Engineer: The target is an Apilactobacillus acylphosphatase: MKQTVKFIIKGKVQGVGFRWSTKNWADKINVKGYVQNLSDGSVKIVANIKDVNSFINGIKSLNNPFINIINIDYTLLNYKEYKTFSIKI

The starting binder is a nanobody, numbered sequentially: QVQLVESGGGLVQAGGSLRLSCAASGFSGPPIIQAWYRQAPGKEREWVAAILPSIGLPKYADSVKGRFTISRDNAKNTVYLQMNSLKPEDTAVYYCYVFSKAEYWGQGTQVTVSA

Folding the sequences together gives this model.
């Protein structure tokens, strides 16, 4: 059962290729949604997923030594189906 | 098609130096990340050095900091790893890594450091 989940990711996550790393991984596992830099230096991900913990573990395991994640919070949103995984400006 | 070609590996005595090169072709723009990884026999592949080409920021694993230097030649789209003060524990297959829109790995080049 897929849900629409919002993640707020804090740390050294902007300017280090995090959005592209996330999109590359999301496309490989066929997850739809988007990833976006926020003005406070954090990154927002909104995704259609079945298992939140599996998705969080995947984000922590991105093969990118410049990423440093300090915190991930998530919230369930009203369901919205996405057709692709995109990088929002 | 994307191609990564490593060169510069070989046999060297402890205390010596080698310079690895990774020539990249087939990319439609600058990479997001360029890096070197290594894998010794019976061990897991480990990160060695990386660079963010957009700002030229290098980063190193603690085990090589101060001995290895990553650099790139933008005109040739080539990344280098200058390895100085080599130790037997640096013996490994060294892999070039590029992240653009996808991850790309080279086939590896052997570095052997004799006591």
């Amino acid at each position: 059962m897929k849900q629409t989940v919002k993640f707020i990711i804090k740390g050294k996550v902007q300017g280090v290729g995090f959005r592209w790393s996330t999109k590359n991984w999301a496309d490989k596992i066929n997850v739809k949604g988007y990833v976006q830099n926020l003005s406070d230096g954090s990154v927002k991900i909104v995704a259609n997923i079945k298992d939140v913990n599996s998705f969080i573990n995947g984000i922590k395991s991105l093969n990118n030594p410049f990423i440093n994640i300090i915190n991930i919070d998530y919230t369930l949103l009203n369901y919205k189906e996405y057709k692709t995984f995109s990088i929002k400006i | 098609q994307v191609q990564l070609v490593e060169s510069g590996g070989g046999l060297v005595q402890a205390g010596g130096s080698l310079r690895l090169s990774c020539a990249a072709s087939g990319f439609s723009g600058p990479p997001i990340i360029q890096a070197w990884y290594r894998q010794a026999p019976g061990k897991e592949r480990e990160w060695v050095a990386a660079i963010l080409p957009s700002i030229g920021l290098p980063k190193y694993a603690d085990s090589v900091k101060g001995r290895f230097t990553i650099s790139r030649d933008n005109a040739k789209n080539t990344v280098y790893l200058q390895m100085n003060s080599l130790k037997p524990e640096d013996t490994a297959v060294y892999y070039c890594y590029v992240f653009s829109k996808a991850e790309y790995w080279g086939q590896g080049t052997q570095v052997t450091v004799s006591a």

Where do they meet?

Analyst: Mainly at the target's loop residues V16 and N63 to F66, and its helical W20, S21 and N24. All structures and effects on binding here are computed, not measured.

Engineer: Tell me whether I32→Y + A50→W + Y97→L affects binding.

Analyst: It seems to: predicted binding weakens sharply. Originally, I32 in CDR1 rests against target W20, A50 in CDR2 meets target F66, and Y97 in CDR3 hydrogen-bonds to the target's N63 backbone. The mutant has no reliable pose. Tryptophan may overcrowd alanine's space, but no swap is tested alone.

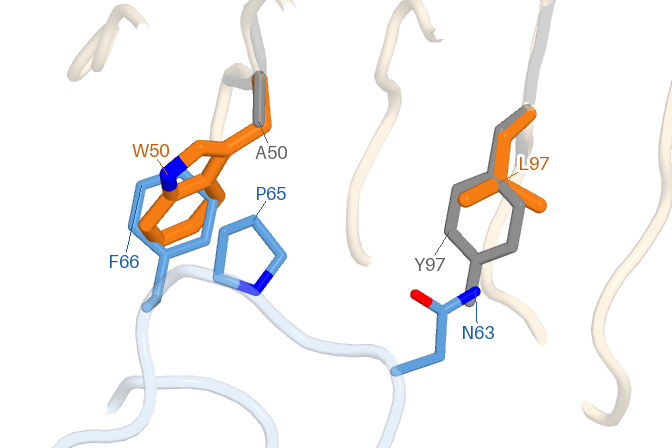
A50→W + Y97→L overlaid on the earlier pose near target N63, P65 and F66, with old side chains gray, new ones orange and target residues blue. These views use one predicted model apiece and draw its polar contacts as dashes; the text follows the consensus of the predictions, so the two can differ.

Engineer: Is L57→I + F99→Y + K101→D a gain-of-affinity mutant?

Analyst: No, predicted affinity falls steeply. L57 in CDR2 contacts target F66, while in CDR3, F99 covers target W20, S21 and N24, and K101 grazes that helix. Placement becomes uncertain, perhaps because a hydroxyl and an acid suit the tryptophan surface poorly.

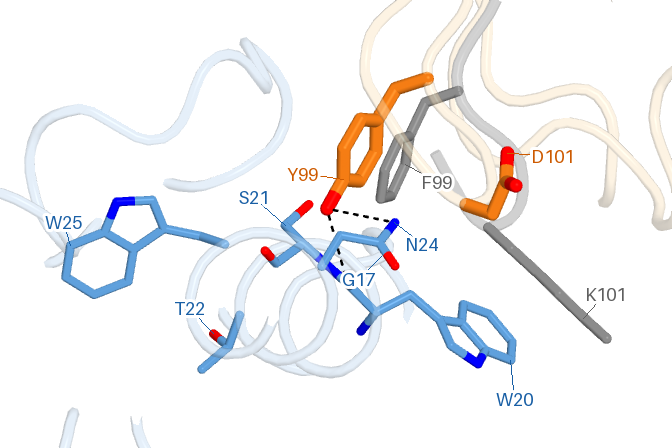
F99→Y + K101→D near target W20, S21 and N24.

Engineer: What's the binding verdict on L52→F + K59→W + Y97→S + E103→R?

Analyst: Unfavorable: much weaker predicted binding. In CDR2, L52 spans target V16 and F66, and K59 hydrogen-bonds to the target's P65 backbone. Y97 bonds to target N63, and E103 in CDR3 pairs with target K28. No dependable pose emerges; added bulk and charge reversal are both suspects.

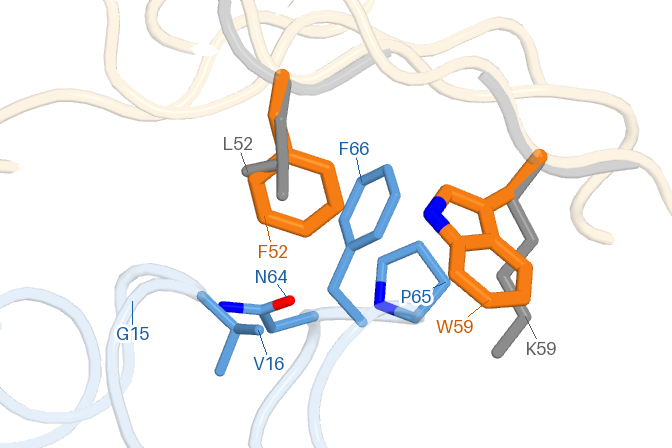
L52→F + K59→W overlaid on the earlier pose near target V16, P65 and F66.

Engineer: Predict the consequence of K59→V + F99→T + A102→N + E103→S for target engagement.

Analyst: Probably far weaker engagement. Valine cannot make K59's side-chain hydrogen bond, threonine lacks F99's ring, and serine drops E103's charge. A102, in CDR3, only brushes target N24 beforehand. With the pose unresolved, I can't apportion blame.

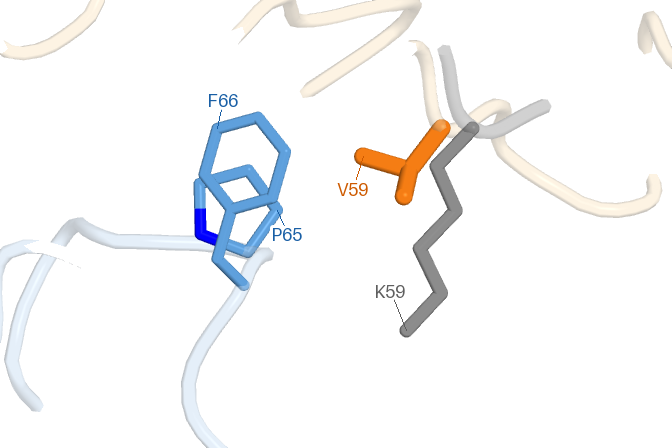
K59→V beside target P65 and F66.

Engineer: Is G29→H + P31→I + Q34→M + K101→R a better binder than the running best?

Analyst: Yes, it's predicted to be better, and becomes the running best. The three CDR1 positions make no lasting contact before or after. R101 lies against target W20, as suits a flat cation beside an aromatic ring, and its backbone hydrogen-bonds to target N24. Binder I32 shifts from target W20 to V16 and G17, and K59 adds packing with target P65. Binder Y37 loses its bond to target N63, and L52 leaves target V16. The credit belongs to the set.

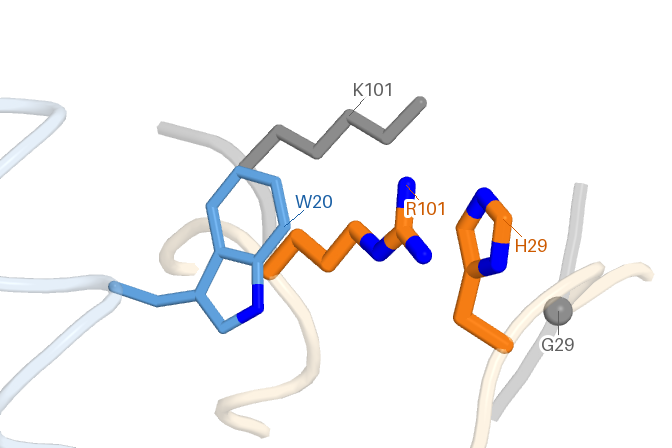
K101→R + G29→H, with target W20.

Engineer: Tell me whether P53→V + L57→E affects binding.

Analyst: It seems to: predicted binding improves, so both carry forward. E57 keeps leucine's contact with target F66 and adds a salt bridge to K12 on a target strand, the likeliest reason. CDR2 position 53 stays off the interface, while binder L52 regains target V16.

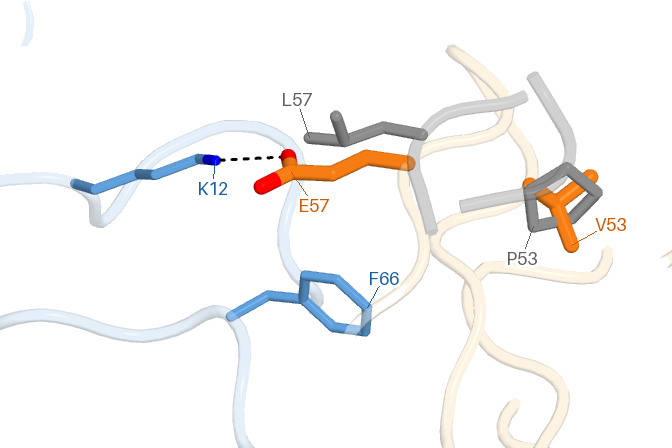
L57→E + P53→V, with target K12 and F66.

Engineer: Is I32→L + S54→N + R101→K a gain-of-affinity mutant?

Analyst: No, it reduces predicted affinity. L32 keeps target V16 but loses G17, and binder L52 slips off V16. Lysine preserves arginine's contacts, and CDR2 position 54 still makes none, so isoleucine's shape may be what matters.

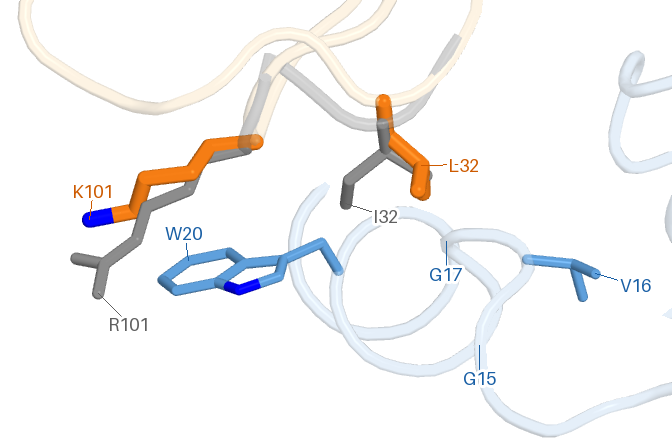
I32→L + R101→K near target V16, G17 and W20.

Engineer: What's the binding verdict on I32→N + E57→D?

Analyst: Unfavorable: far weaker predicted binding, with no trustworthy pose. Asparagine puts a polar group where I32 meets target V16 and G17. Aspartate keeps the charge but may be too short to serve both target K12 and F66.

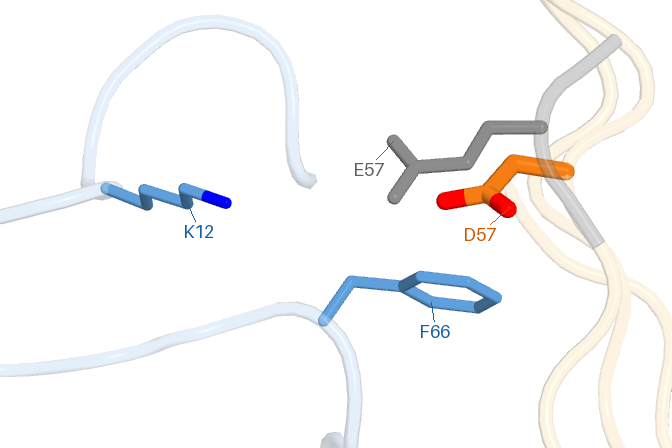
E57→D beside target K12 and F66.

Engineer: Predict the consequence of A50→I + E57→V for target engagement.

Analyst: Probably weaker engagement. I50 reaches target P65 as well as F66, but V57 forfeits the salt bridge to target K12 and only skims F66. The extra packing apparently fails to compensate.

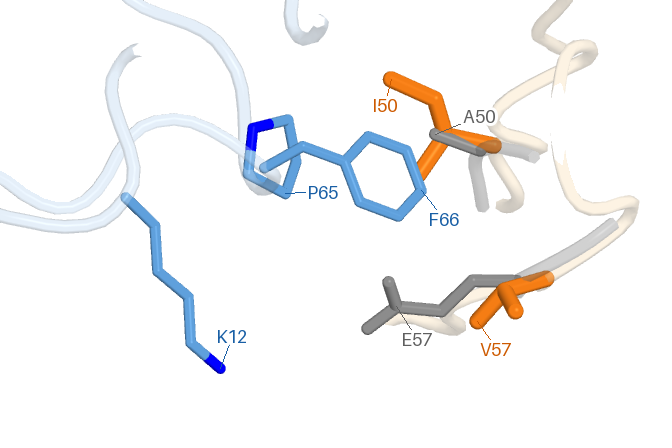
A50→I + E57→V near target K12, P65 and F66.

Engineer: Does L52→Y + F99→A bind better than the running best?

Analyst: No, it's predicted to be much poorer, and its placement is unclear. Tyrosine may crowd leucine's spot against target V16 and F66, while alanine removes the ring now covering target G17, W20 and S21.

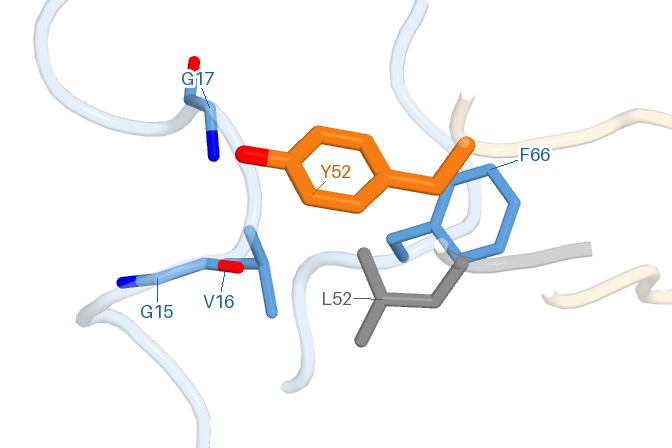
L52→Y near target V16, G17 and F66.

Engineer: Tell me whether I33→M + K59→Y + R101→K + A102→M affects binding.

Analyst: It seems to: predicted binding weakens greatly. I33 in CDR1 and K59 both contact target F66, and R101 and A102 face the target helix. Three side chains grow longer or bulkier, possibly disturbing the fit, but no firm pose shows how.

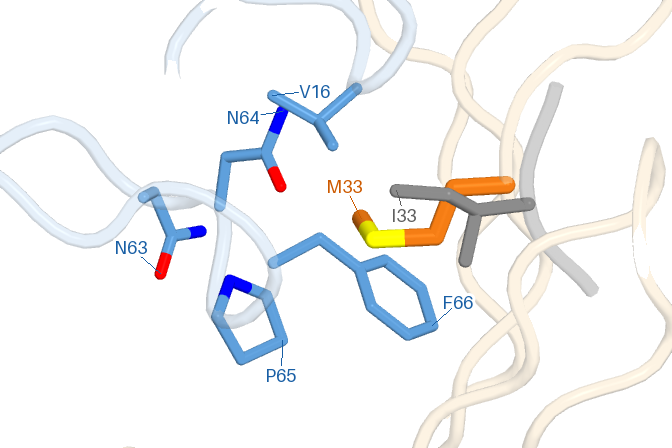
I33→M near target N64, P65 and F66.

Engineer: Is L52→K + R101→N a gain-of-affinity mutant?

Analyst: No, predicted affinity drops heavily, and the pose is undetermined. Lysine brings charge to the nonpolar target pair V16 and F66, and asparagine offers target W20 neither arginine's reach nor its charge. Either could hurt.

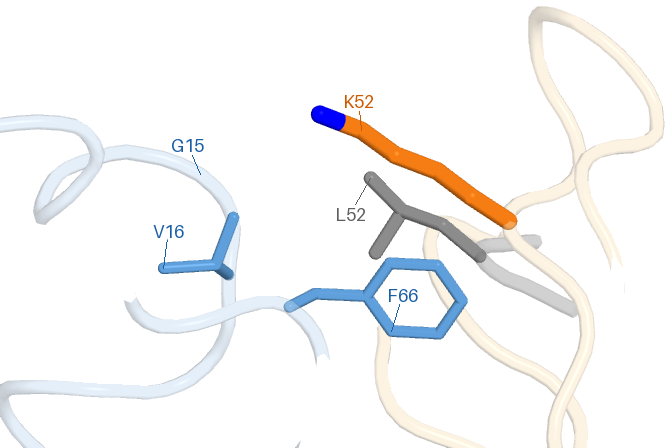
L52→K near target V16 and F66.

Engineer: What's the binding verdict on L52→Q + F99→Y?

Analyst: Unfavorable: much weaker predicted binding, without a credible pose. Both add polarity to hydrophobic contacts, L52's with target V16 and F66, and F99's around target W20. Burying unpaired polar groups could explain it.

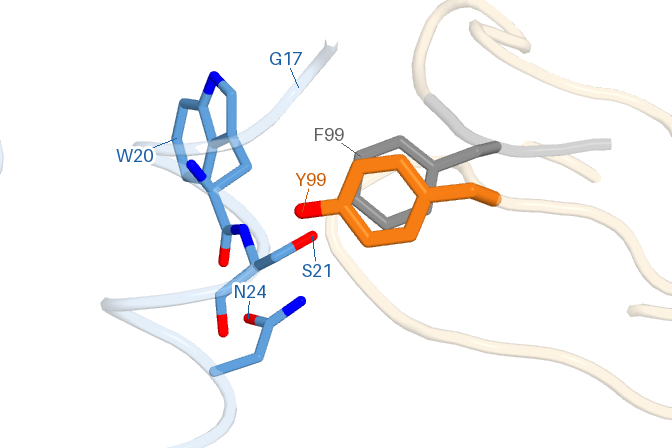
F99→Y near target G17, W20 and S21.

Engineer: Predict the consequence of I55→N + A102→G + E103→S for target engagement.

Analyst: Probably stronger engagement, making this the running best. Position 55 in CDR2 has no stable contact either way, nor does 103, whose initial salt bridge is already gone. G102 grazes target N24 just as alanine does. The contacts don't explain the gain.

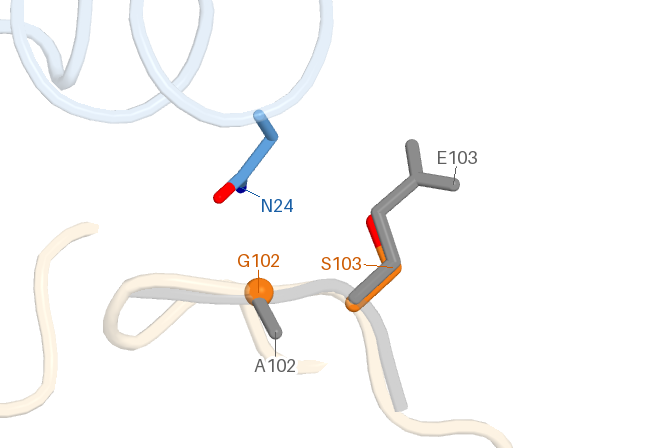
A102→G + E103→S, with target N24.

Engineer: Is S28→T + H29→F + F99→L a better binder than the running best?

Analyst: No, it's predicted to be poorer. The CDR1 swaps stay clear of the target. L99 keeps target G17 but loses W20, suggesting that leucine can't replace the ring. Binder I32 moves from target V16 to W20, and K59 loses its hydrogen bond to target P65.

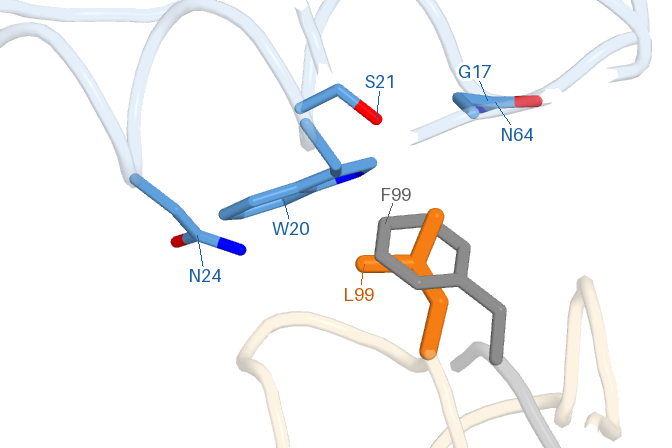
F99→L near target G17 and W20.

Engineer: Tell me whether L52→I + E57→Y + G102→A affects binding.

Analyst: It seems to: predicted binding weakens substantially. I52 and Y57 both keep target F66, but lose target V16 and the K12 salt bridge, respectively. Binder K59 stops packing against target P65, while A102 still just brushes target N24. Holding F66 alone appears insufficient.

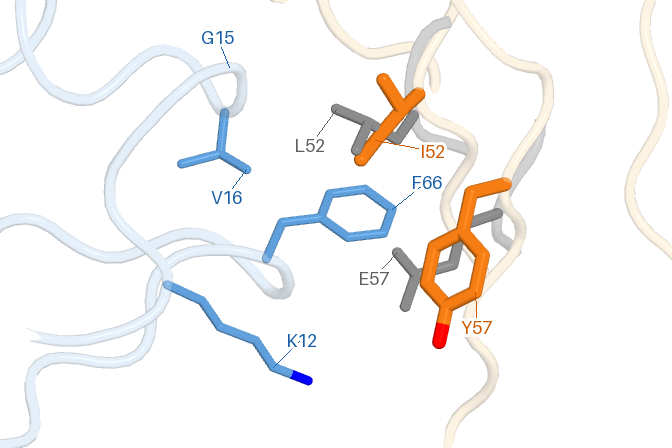
L52→I + E57→Y near target K12, V16 and F66.

Engineer: Is I33→S + E57→I + F99→I + R101→K a gain-of-affinity mutant?

Analyst: No, predicted affinity is far lower. S33 keeps target F66 but loses N64. I57 gives up target K12 and hardly reaches F66. I99 trades target G17 and W20 for N64, and K101 keeps W20 without the bond to target N24. Binder Y97 picks up target N63, but K59 loses its packing with target P65. The losses probably add up.

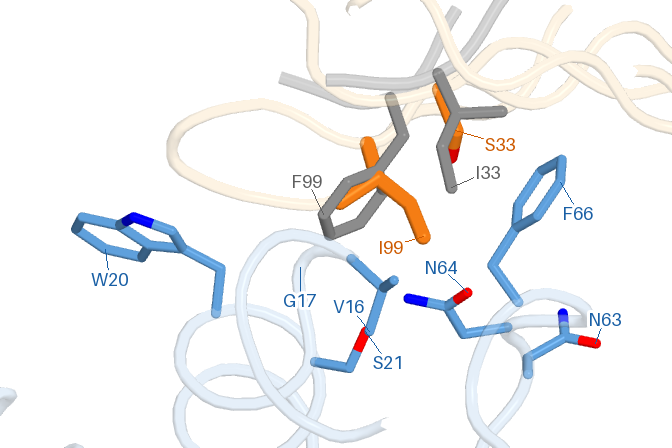
F99→I + I33→S near target G17, W20, N64 and F66.

Engineer: What's the binding verdict on S28→T + H29→F + P58→T + F99→L?

Analyst: Unfavorable: weaker predicted binding. The CDR1 swaps again make no lasting contact, and T58 in CDR2 gains only a glancing one with target F66. L99 loses target W20 and merely skims its surroundings, while binder I32 again leaves target V16 for W20. Adding P58→T doesn't rescue the earlier trio.

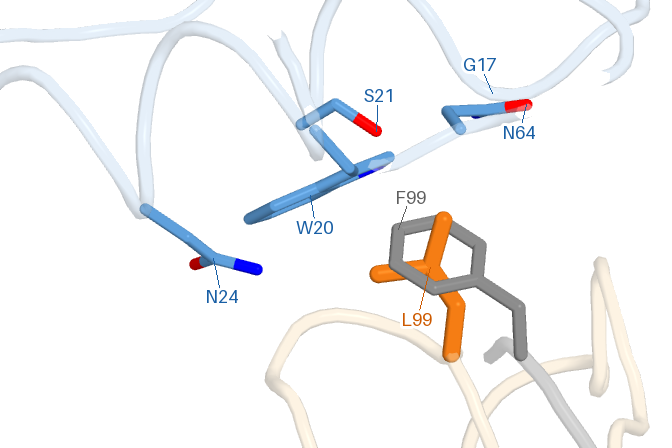
F99→L near target G17, W20, S21 and N24.

Engineer: Which design comes out best overall?

Analyst: The one carrying G29→H + P31→I + Q34→M + P53→V + I55→N + L57→E + K101→R + A102→G + E103→S. It is predicted to bind far better than the start, with a confidently modelled interface: QVQLVESGGGLVQAGGSLRLSCAASGFSHPIIIMAWYRQAPGKEREWVAAILVSNGEPKYADSVKGRFTISRDNAKNTVYLQMNSLKPEDTAVYYCYVFSRGSYWGQGTQVTVSA

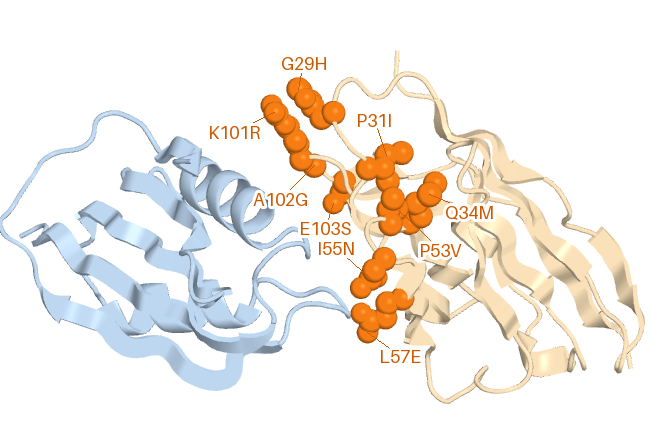
The whole final complex, with the target pale blue, the binder pale orange and side chains that differ from the start as orange spheres.

Engineer: So what does this target want from a binder?

Analyst: The predictions favor compact hydrophobic side chains around the target's loops: binder I33, A50 and L52 against F66, I32 and L52 against V16, and framework W47 against P65. They favor glutamate at binder position 57, long enough to pair with target K12 while touching F66, and lysine at 59, bonding to the target's P65 backbone. At target W20, they favor binder F99's ring and a long cation at 101, with arginine in the best design.

They disfavor bulky aromatics at binder positions 50, 52 and 59, polar groups or altered branching at 32 and 52, shortening or neutralizing E57, and shrinking F99 or giving it a hydroxyl. Every mutant combines swaps, so these preferences remain inferences.